# Fitting a helical minibinder to the strands of a PilZ domain

The chemical problem at this site is a mixed surface. Its β-strands expose greasy side chains, including tryptophan, isoleucine and proline, right beside arginine, glutamine and acidic residues. A binder has to cover the former without stranding the latter away from water or a partner.

The target is a bacterial PilZ domain-containing protein: MDRRRQPRVSALLPVRIWGIDANGLPFIQLATAMNISENGALLEGVRCPLRPGEVVDVQYNRMKAEFVVVWAGRAGTHHEGEIGLQSLPAQPCIWDAYLNRAYEFVGEG

The starting binder has 77 residues: SEEELVEEFRETFESFLRKTKRTMARRYGIEVDVEEVLEKYSKIKSASEYLKLYERMARIESVEEFLEELLRDPDEQ

The predicted pose of the binder on its target:
């Protein structure tokens, strides 16, 4: 299988994120995906403590997948509330419809 | 549409509850009756009510507060 790296695409996608935070508490909230790729995303507006290695679920429209946190912005900095995510193996790409449209614009232009 | 947005919130909340049930049982020894909670929350018909629920969930700082929120009747304030 060709594992081509897809380019990162700027976005402002409303998502739902949930799981168990770094303190062991359940959380569920809205967030915004600021950029995306086939296997990753940068989210903003995450208000609970998360650390690299934590697994969360993310849903865009009706599709959901599990992601691992690979980076989290420190509290008190301008990166507060930002997290970097990488999809777990065998997860669907929840951004497919959005990415396919973005590629259509670029490829035709 | 409002109806599609409400359904999306409901589906997300169901998935959240089922994931939470596993952790509550394993980590805290607490059984969560997902079907009972979902039946209570089936009364929610607007996206704004789901947003308020999500905001209350985001303010929870303990397992006890989480349980109180789940057992609260969404029609009672």
């Amino acid at each position: 299988m060709d594992r081509r790296r897809q380019p990162r695409v700027s976005a402002l996608l409303p998502v739902r994120i949930w799981g168990i935070d770094a303190n062991g508490l359940p959380f569920i909230q809205l967030a915004t995906a600021m950029n995306i790729s086939e296997n990753g995303a940068l989210l903003e507006g995450v208000r609970c403590p998360l650390r690299p290695g934590e697994v969360v679920d993310v849903q865009y429209n009706r599709m959901k997948a599990e992601f691992v946190v690979v980076w989290a912005g420190r509290a008190g900095t301008h990166h507060e509330g930002e997290i970097g995510l990488q999809s777990l193996p065998a997860q669907p790409c929840i951004w497919d419809a959005y990415l396919n449209r973005a590629y259509e614009f670029v490829g035709e232009g | 549409s409002e109806e599609e947005l409400v359904e999306e919130f409901r589906e997300t909340f169901e998935s959240f509850l089922r994931k939470t049930k596993r952790t509550m049982a394993r980590r805290y020894g607490i059984e969560v009756d997902v079907e009972e909670v979902l039946e209570k929350y089936s009364k929610i018909k607007s996206a704004s009510e789901y947003l308020k629920l999500y905001e209350r969930m985001a303010r929870i700082e303990s397992v006890e507060e989480f349980l109180e929120e789940l057992l609260r009747d969404p029609d009672e304030q």

All structures and binding effects here are predictions from modelled interfaces, and none is measured. Each variant is compared with the parent, meaning the best design up to that point.

## Leu5 to Arg and Ser62 to Val

Binder Leu5, in helix 1, only grazes target Arg16, and loop residue Ser62 grazes target Leu25. With both swaps present, predicted binding appears greatly diminished. The variant has no reliable docked position, so its contacts cannot be read. Repulsion between the new arginine and target Arg16 is possible, but the loop swap could also be responsible.

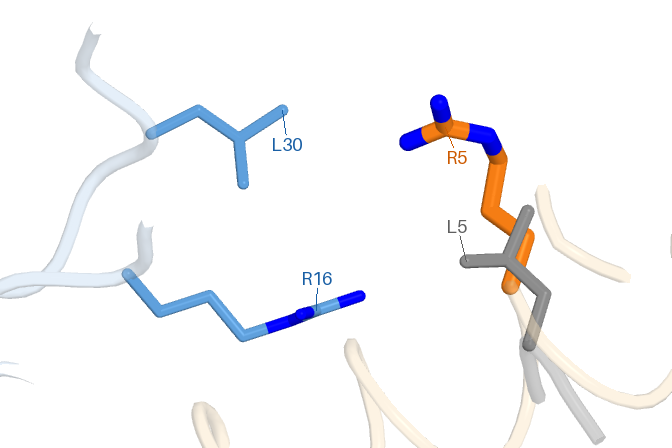
Leu5 to Arg, overlaid on the parent's pose near target Arg16 and Leu30, with the old side chain gray, the new one orange and target residues blue. These views use one predicted model apiece and draw its polar contacts as dashes; a bond that most other predictions lack is treated as absent in the text.

## Met57 to Leu and Ala58 to Ser

In helix 3, binder Met57 rests against target Ile28, while Ala58 just reaches target Arg47. This pair seems to help modelled binding and becomes the parent. The new residues keep much the same contacts. Nearby, binder Glu55 gains a salt bridge to target Arg47, and binder Tyr54 leaves target Leu30. A small settling of the helix may explain the gain, though neither swap can be credited alone.

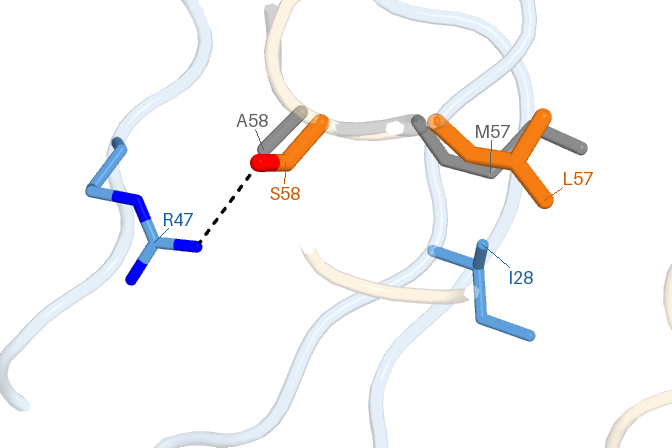
Met57 to Leu and Ala58 to Ser, with target Ile28 and Arg47.

## Glu8 to Ser

Binder Glu8, in helix 1, forms a salt bridge with target Arg16 and leans on target Arg62. Predicted affinity after the swap stands above the parent's, so it is carried forward. Ser8 hydrogen-bonds to target Arg16 and Gln59, with a further bond to Arg16 involving backbone. Binder Thr12 also gains a hydrogen bond to Arg16, while binder Phe9 loses target Leu30. The short hydroxyl side chain probably allows a close polar network worth more than an exposed charge pair.

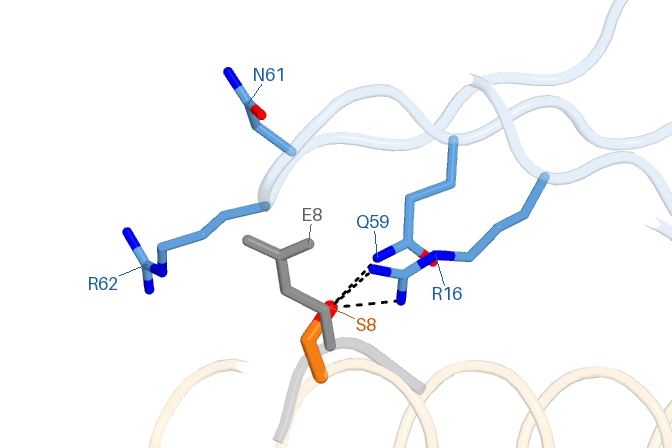
Glu8 to Ser, with target Arg16, Gln59, Asn61 and Arg62.

## Phe9 to Trp and Lys19 to Ile

Along helix 1, binder Phe9 lies against target Arg16, and Lys19 forms salt bridges with target Asp57 and Glu66. The pair leaves predicted affinity compromised. Trp9 extends to target Leu30 and Ile19 meets target Ile20, but the salt bridges are gone. Leaving those acids unpartnered plausibly costs more than the added packing returns, although the bulkier tryptophan may contribute.

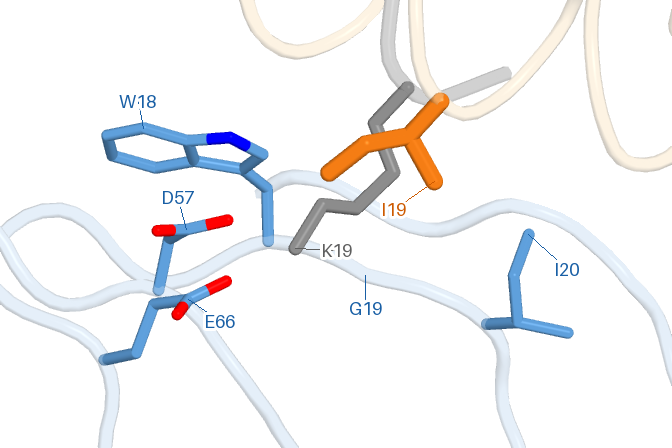
Lys19 to Ile, with target Trp18, Gly19, Ile20, Asp57 and Glu66.

## Arg27 to Asn and Tyr54 to Gln

Binder Arg27 brushes target Ile20 and Gly24 from helix 1, while Tyr54 sits on target Ile28. This form is predicted to grip the target far less tightly. Asn27 still skims Gly24, and Gln54 touches target Ile28 and Leu30 and hydrogen-bonds to target Arg16. Meanwhile, binder Ser8 and Thr12 lose their hydrogen bonds to that arginine. The glutamine may be drawing it out of the network, but neither swap is tested separately.

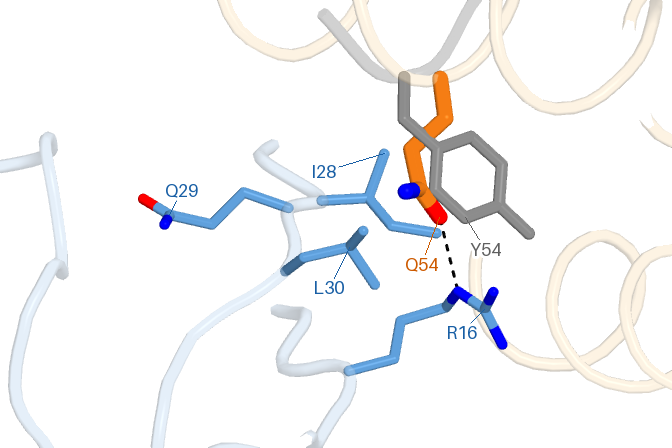
Tyr54 to Gln, with target Arg16, Ile28, Gln29 and Leu30.

## Thr23 to Val and Val63 to Pro

Binder Thr23, in helix 1, contacts target Ile20, and Val63, early in helix 4, is at the fringe of target Leu25. With these swaps, computed binding appears enhanced, and the variant becomes the parent. Both positions keep their partners, while binder Tyr54 gains target Gln29 and binder Leu57 eases off target Ile28. Valine replaces a hydroxyl with a methyl, which should suit an isoleucine neighbor, and proline may steady the start of its helix. Either could supply the benefit.

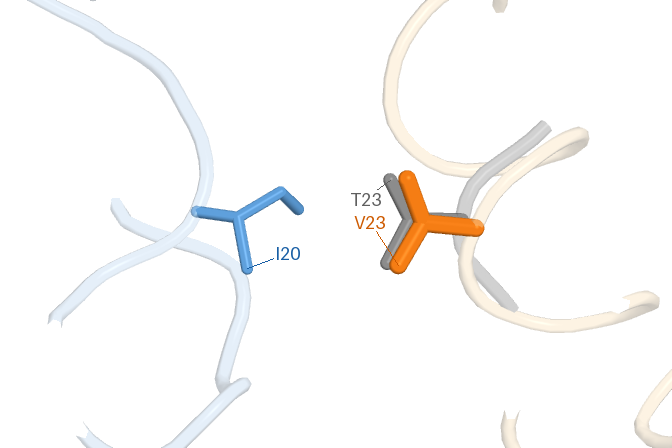
Thr23 to Val, with target Ile20.

## Ser8 to Glu and Ser15 to Glu

Binder Ser8 hydrogen-bonds to target Arg16 and Gln59. Ser15, further along helix 1, touches target Trp18 and hydrogen-bonds to target Lys64. These swaps seem to hurt predicted binding. Glu8 forms salt bridges with target Arg16 and Arg62, and Glu15 with Lys64, but the serines' hydrogen bonds disappear, along with binder Thr12's bond to Arg16. This fits the earlier preference for serine at position 8, though Glu15 may share the cost.

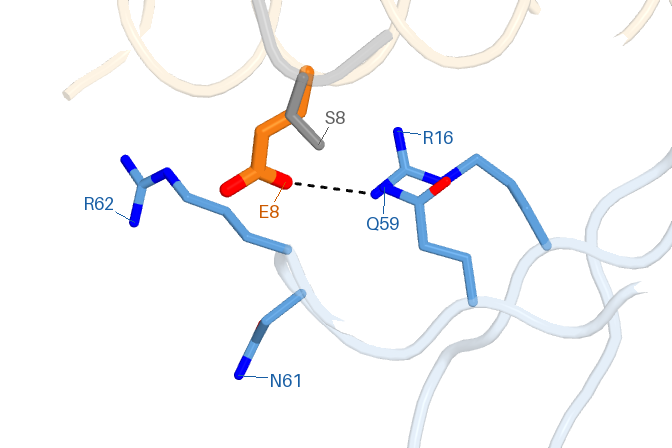
Ser8 to Glu, with target Arg16, Gln59, Asn61 and Arg62.

## Phe16 to Arg and Tyr54 to His

Binder Phe16, midway along helix 1, nestles among target Trp18, Pro26, Phe27 and Ile28. Binder Tyr54 covers target Ile28 and Gln29. Predicted affinity after both swaps falls far below the parent's, and no trustworthy pose emerges. Burying a charge in that hydrophobic patch is a likely problem, and the smaller, more polar histidine could add to it.

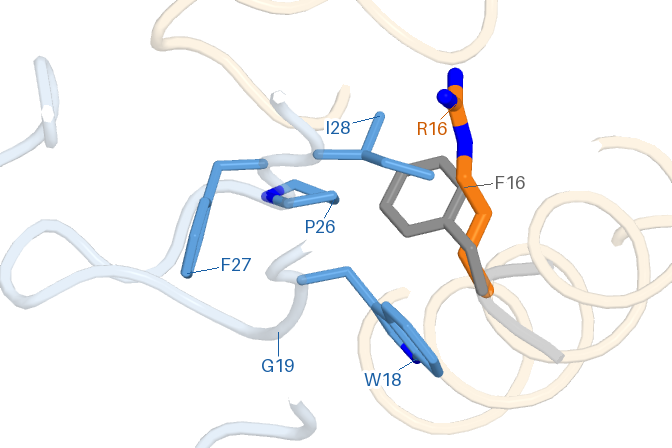
Phe16 to Arg, overlaid on the parent's pose near target Trp18, Gly19, Pro26, Phe27 and Ile28.

## Phe16 to Val

Here the binder ring spanning target Trp18, Pro26, Phe27 and Ile28 is the only thing changed. Predicted affinity is severely compromised. Val16 reaches Trp18 and Ile28 but misses Pro26 and Phe27. Hydrogen bonds also vanish from binder Thr12 to target Gln59 and from binder Tyr28 to target Gly24. Hydrophobicity alone seems insufficient: the ring's size and shape probably fill the patch and seat the whole helix.

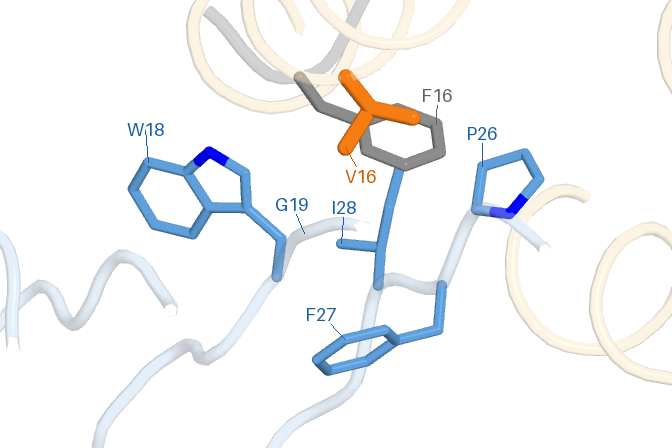
Phe16 to Val, with target Trp18, Gly19, Pro26, Phe27 and Ile28.

## Ser15 to Thr

Binder Ser15 lies against target Trp18 and hydrogen-bonds to target Lys64. The threonine form is expected to grip about as tightly, so the parent stays. Thr15 keeps the tryptophan contact and drops the hydrogen bond, suggesting that this bond is worth little or that the extra methyl compensates.

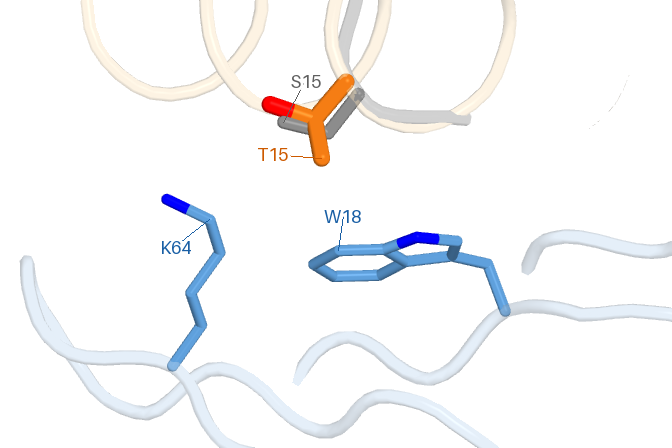
Ser15 to Thr, with target Trp18 and Lys64.

## Phe9 to Trp and Phe16 to Leu

Binder Phe9 rests on target Arg16, and Phe16 fills the patch beside target Trp18. In the presence of both swaps, modelled binding appears sharply diminished. Trp9 again adds target Leu30, while Leu16, like valine, keeps target Trp18 and Ile28 but loses Pro26 and Phe27. That repeated gap points toward position 16, although Trp9 cannot be cleared.

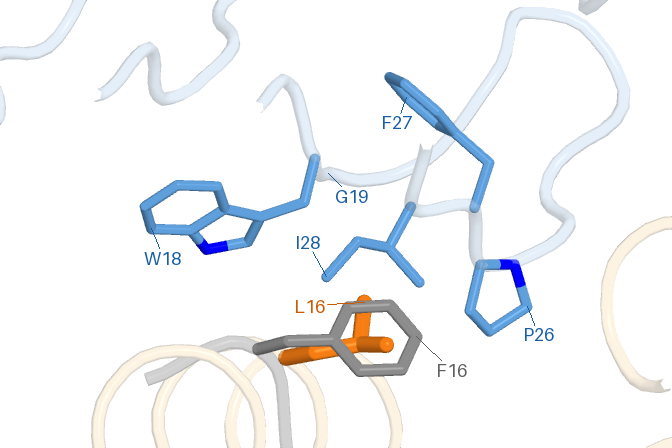
Phe16 to Leu, with target Trp18, Gly19, Pro26, Phe27 and Ile28.

## Phe9 to Pro and Glu61 to Ala

Binder Phe9 contacts target Arg16, while loop residue Glu61 hardly meets target Leu25. This pair seems to hurt predicted binding badly. Ala61 remains peripheral, Pro9 makes no lasting contact, and binder Ser8 loses its hydrogen bonds to target Arg16 and Gln59. Binder Glu4 and Val6 find new partners, suggesting that this end of the helix has moved. Proline lacks the backbone NH that a helix needs, making it the likelier cause.

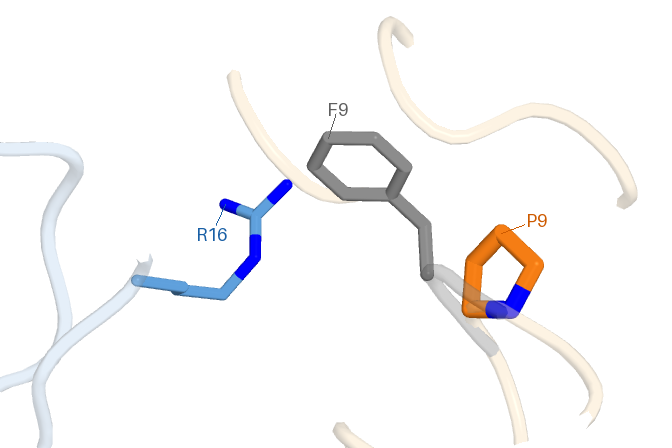
Phe9 to Pro, with target Arg16.

## Leu57 to Met and Pro63 to Val

Binder Leu57 and Pro63 only lightly touch target Ile28 and Leu25, respectively. With both starting residues restored, predicted affinity stands below the parent's. Met57 regains packing on Ile28, Val63 stays marginal, and binder Tyr54 adds target Arg16 and Leu30. The contacts do not explain the decline, which may instead reflect the binder's own fold.

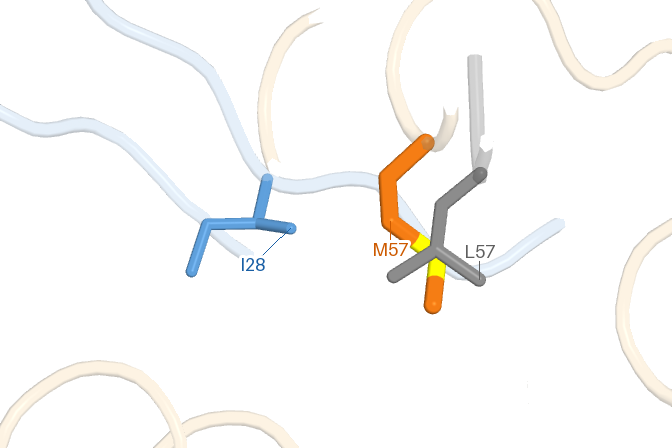
Leu57 to Met, with target Ile28.

## Lys19 to Met and Tyr28 to Ala

Binder Lys19 pairs with target Asp57 and Glu66, and Tyr28, late in helix 1, hydrogen-bonds to the backbone of target Gly24. Predicted affinity for this variant is heavily compromised. Met19 settles on target Gly19 and Ile20, and Ala28 has no persistent partner. Losing both polar attachments probably loosens this stretch of helix, but their shares cannot be separated.

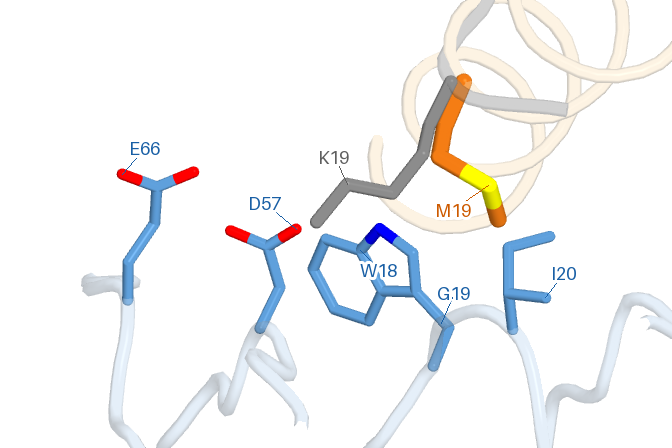
Lys19 to Met, with target Trp18, Gly19, Ile20, Asp57 and Glu66.

## Val23 to Phe and Glu61 to Gln

Binder Val23 sits against target Ile20, and Glu61 skims target Leu25. This form is predicted to hold the target about as tightly, and the parent is retained. Phe23 keeps Ile20 and adds target Gly24, while Gln61 remains barely involved. This edge of the site apparently has room for a ring but offers little reward for it.

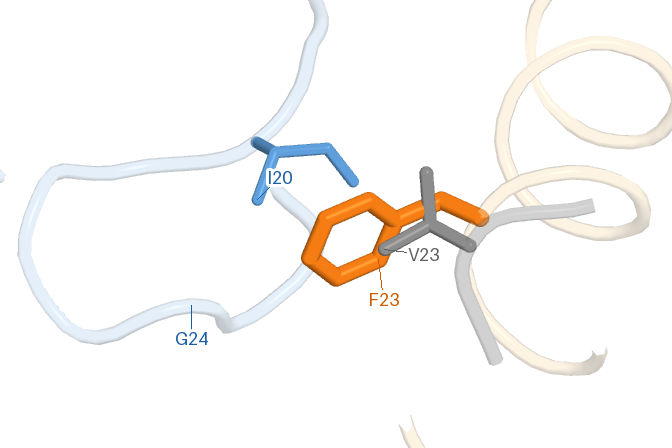
Val23 to Phe, with target Ile20 and Gly24.

## Thr12 to Ile

Binder Thr12, in helix 1, hydrogen-bonds to target Arg16 and Gln59 while packing against Arg16 and Trp18. With isoleucine there, predicted binding appears greatly diminished. Ile12 touches the same residues but cannot hydrogen-bond through its side chain, and binder Ser8 loses its bonds to Arg16 too. The threonine hydroxyl likely holds the polar network together, and a larger nonpolar group may crowd it apart.

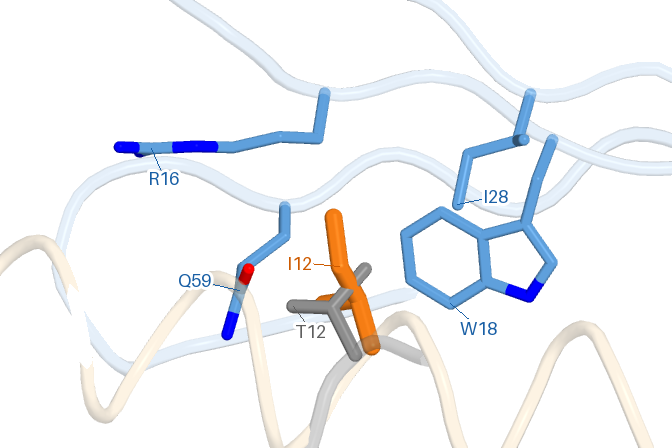
Thr12 to Ile, with target Arg16, Trp18, Ile28 and Gln59.

## Phe66 to Tyr

Binder Phe66, in helix 4, lies on target Pro26. The swap seems not to matter for predicted binding, so phenylalanine stays. Tyr66 keeps the packing and adds a hydrogen bond to the backbone of Pro26. That bond may merely replace one with water.

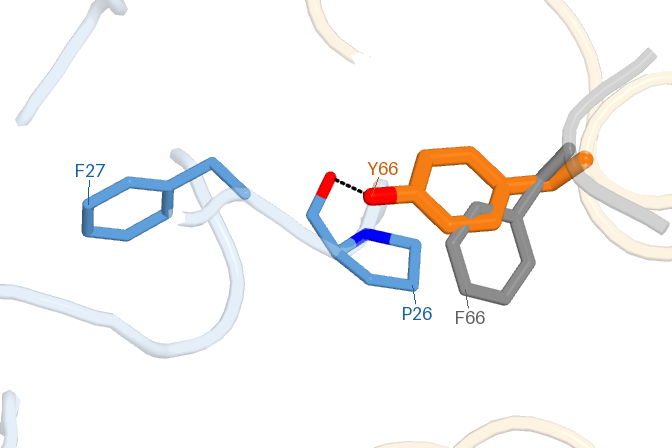
Phe66 to Tyr, with target Pro26 and Phe27.

## What this target wants from a binder

The best design overall carries Glu8 to Ser, Thr23 to Val, Met57 to Leu, Ala58 to Ser and Val63 to Pro. It is predicted to bind far better than the start, with a confidently modelled interface.

Its sequence is: SEEELVESFRETFESFLRKTKRVMARRYGIEVDVEEVLEKYSKIKSASEYLKLYERLSRIESPEEFLEELLRDPDEQ

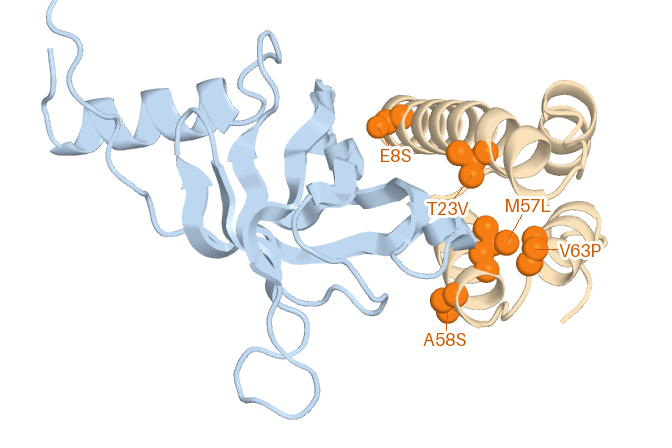
The whole final complex, with the target pale blue, the binder pale orange and side chains that differ from the start as orange spheres.

The predictions favor an interface carried by helix 1. The clearest preferences, each seen in a single swap, are binder Phe16 spanning target Trp18, Pro26, Phe27 and Ile28, and small hydroxyl side chains at binder positions 8 and 12 facing target Arg16 and Gln59.

Paired swaps give less certain support for binder Lys19 opposite target Asp57 and Glu66, Tyr28 at the backbone of target Gly24, Phe9 against target Arg16, and Tyr54 over target Ile28. Binder Leu57 and Pro63 are favored as a pair despite their slight contact. There is more freedom at binder positions 15 (serine or threonine), 23 (valine or phenylalanine) and 66 (phenylalanine or tyrosine).

The predictions argue against shrinking or charging binder position 16, making position 12 nonpolar, placing glutamate at position 8, removing the charge at position 19, or putting proline inside helix 1. On this surface, an extra salt bridge or hydrophobic contact is unlikely to pay if it disturbs the aromatic anchor or the hydrogen bonds beside it.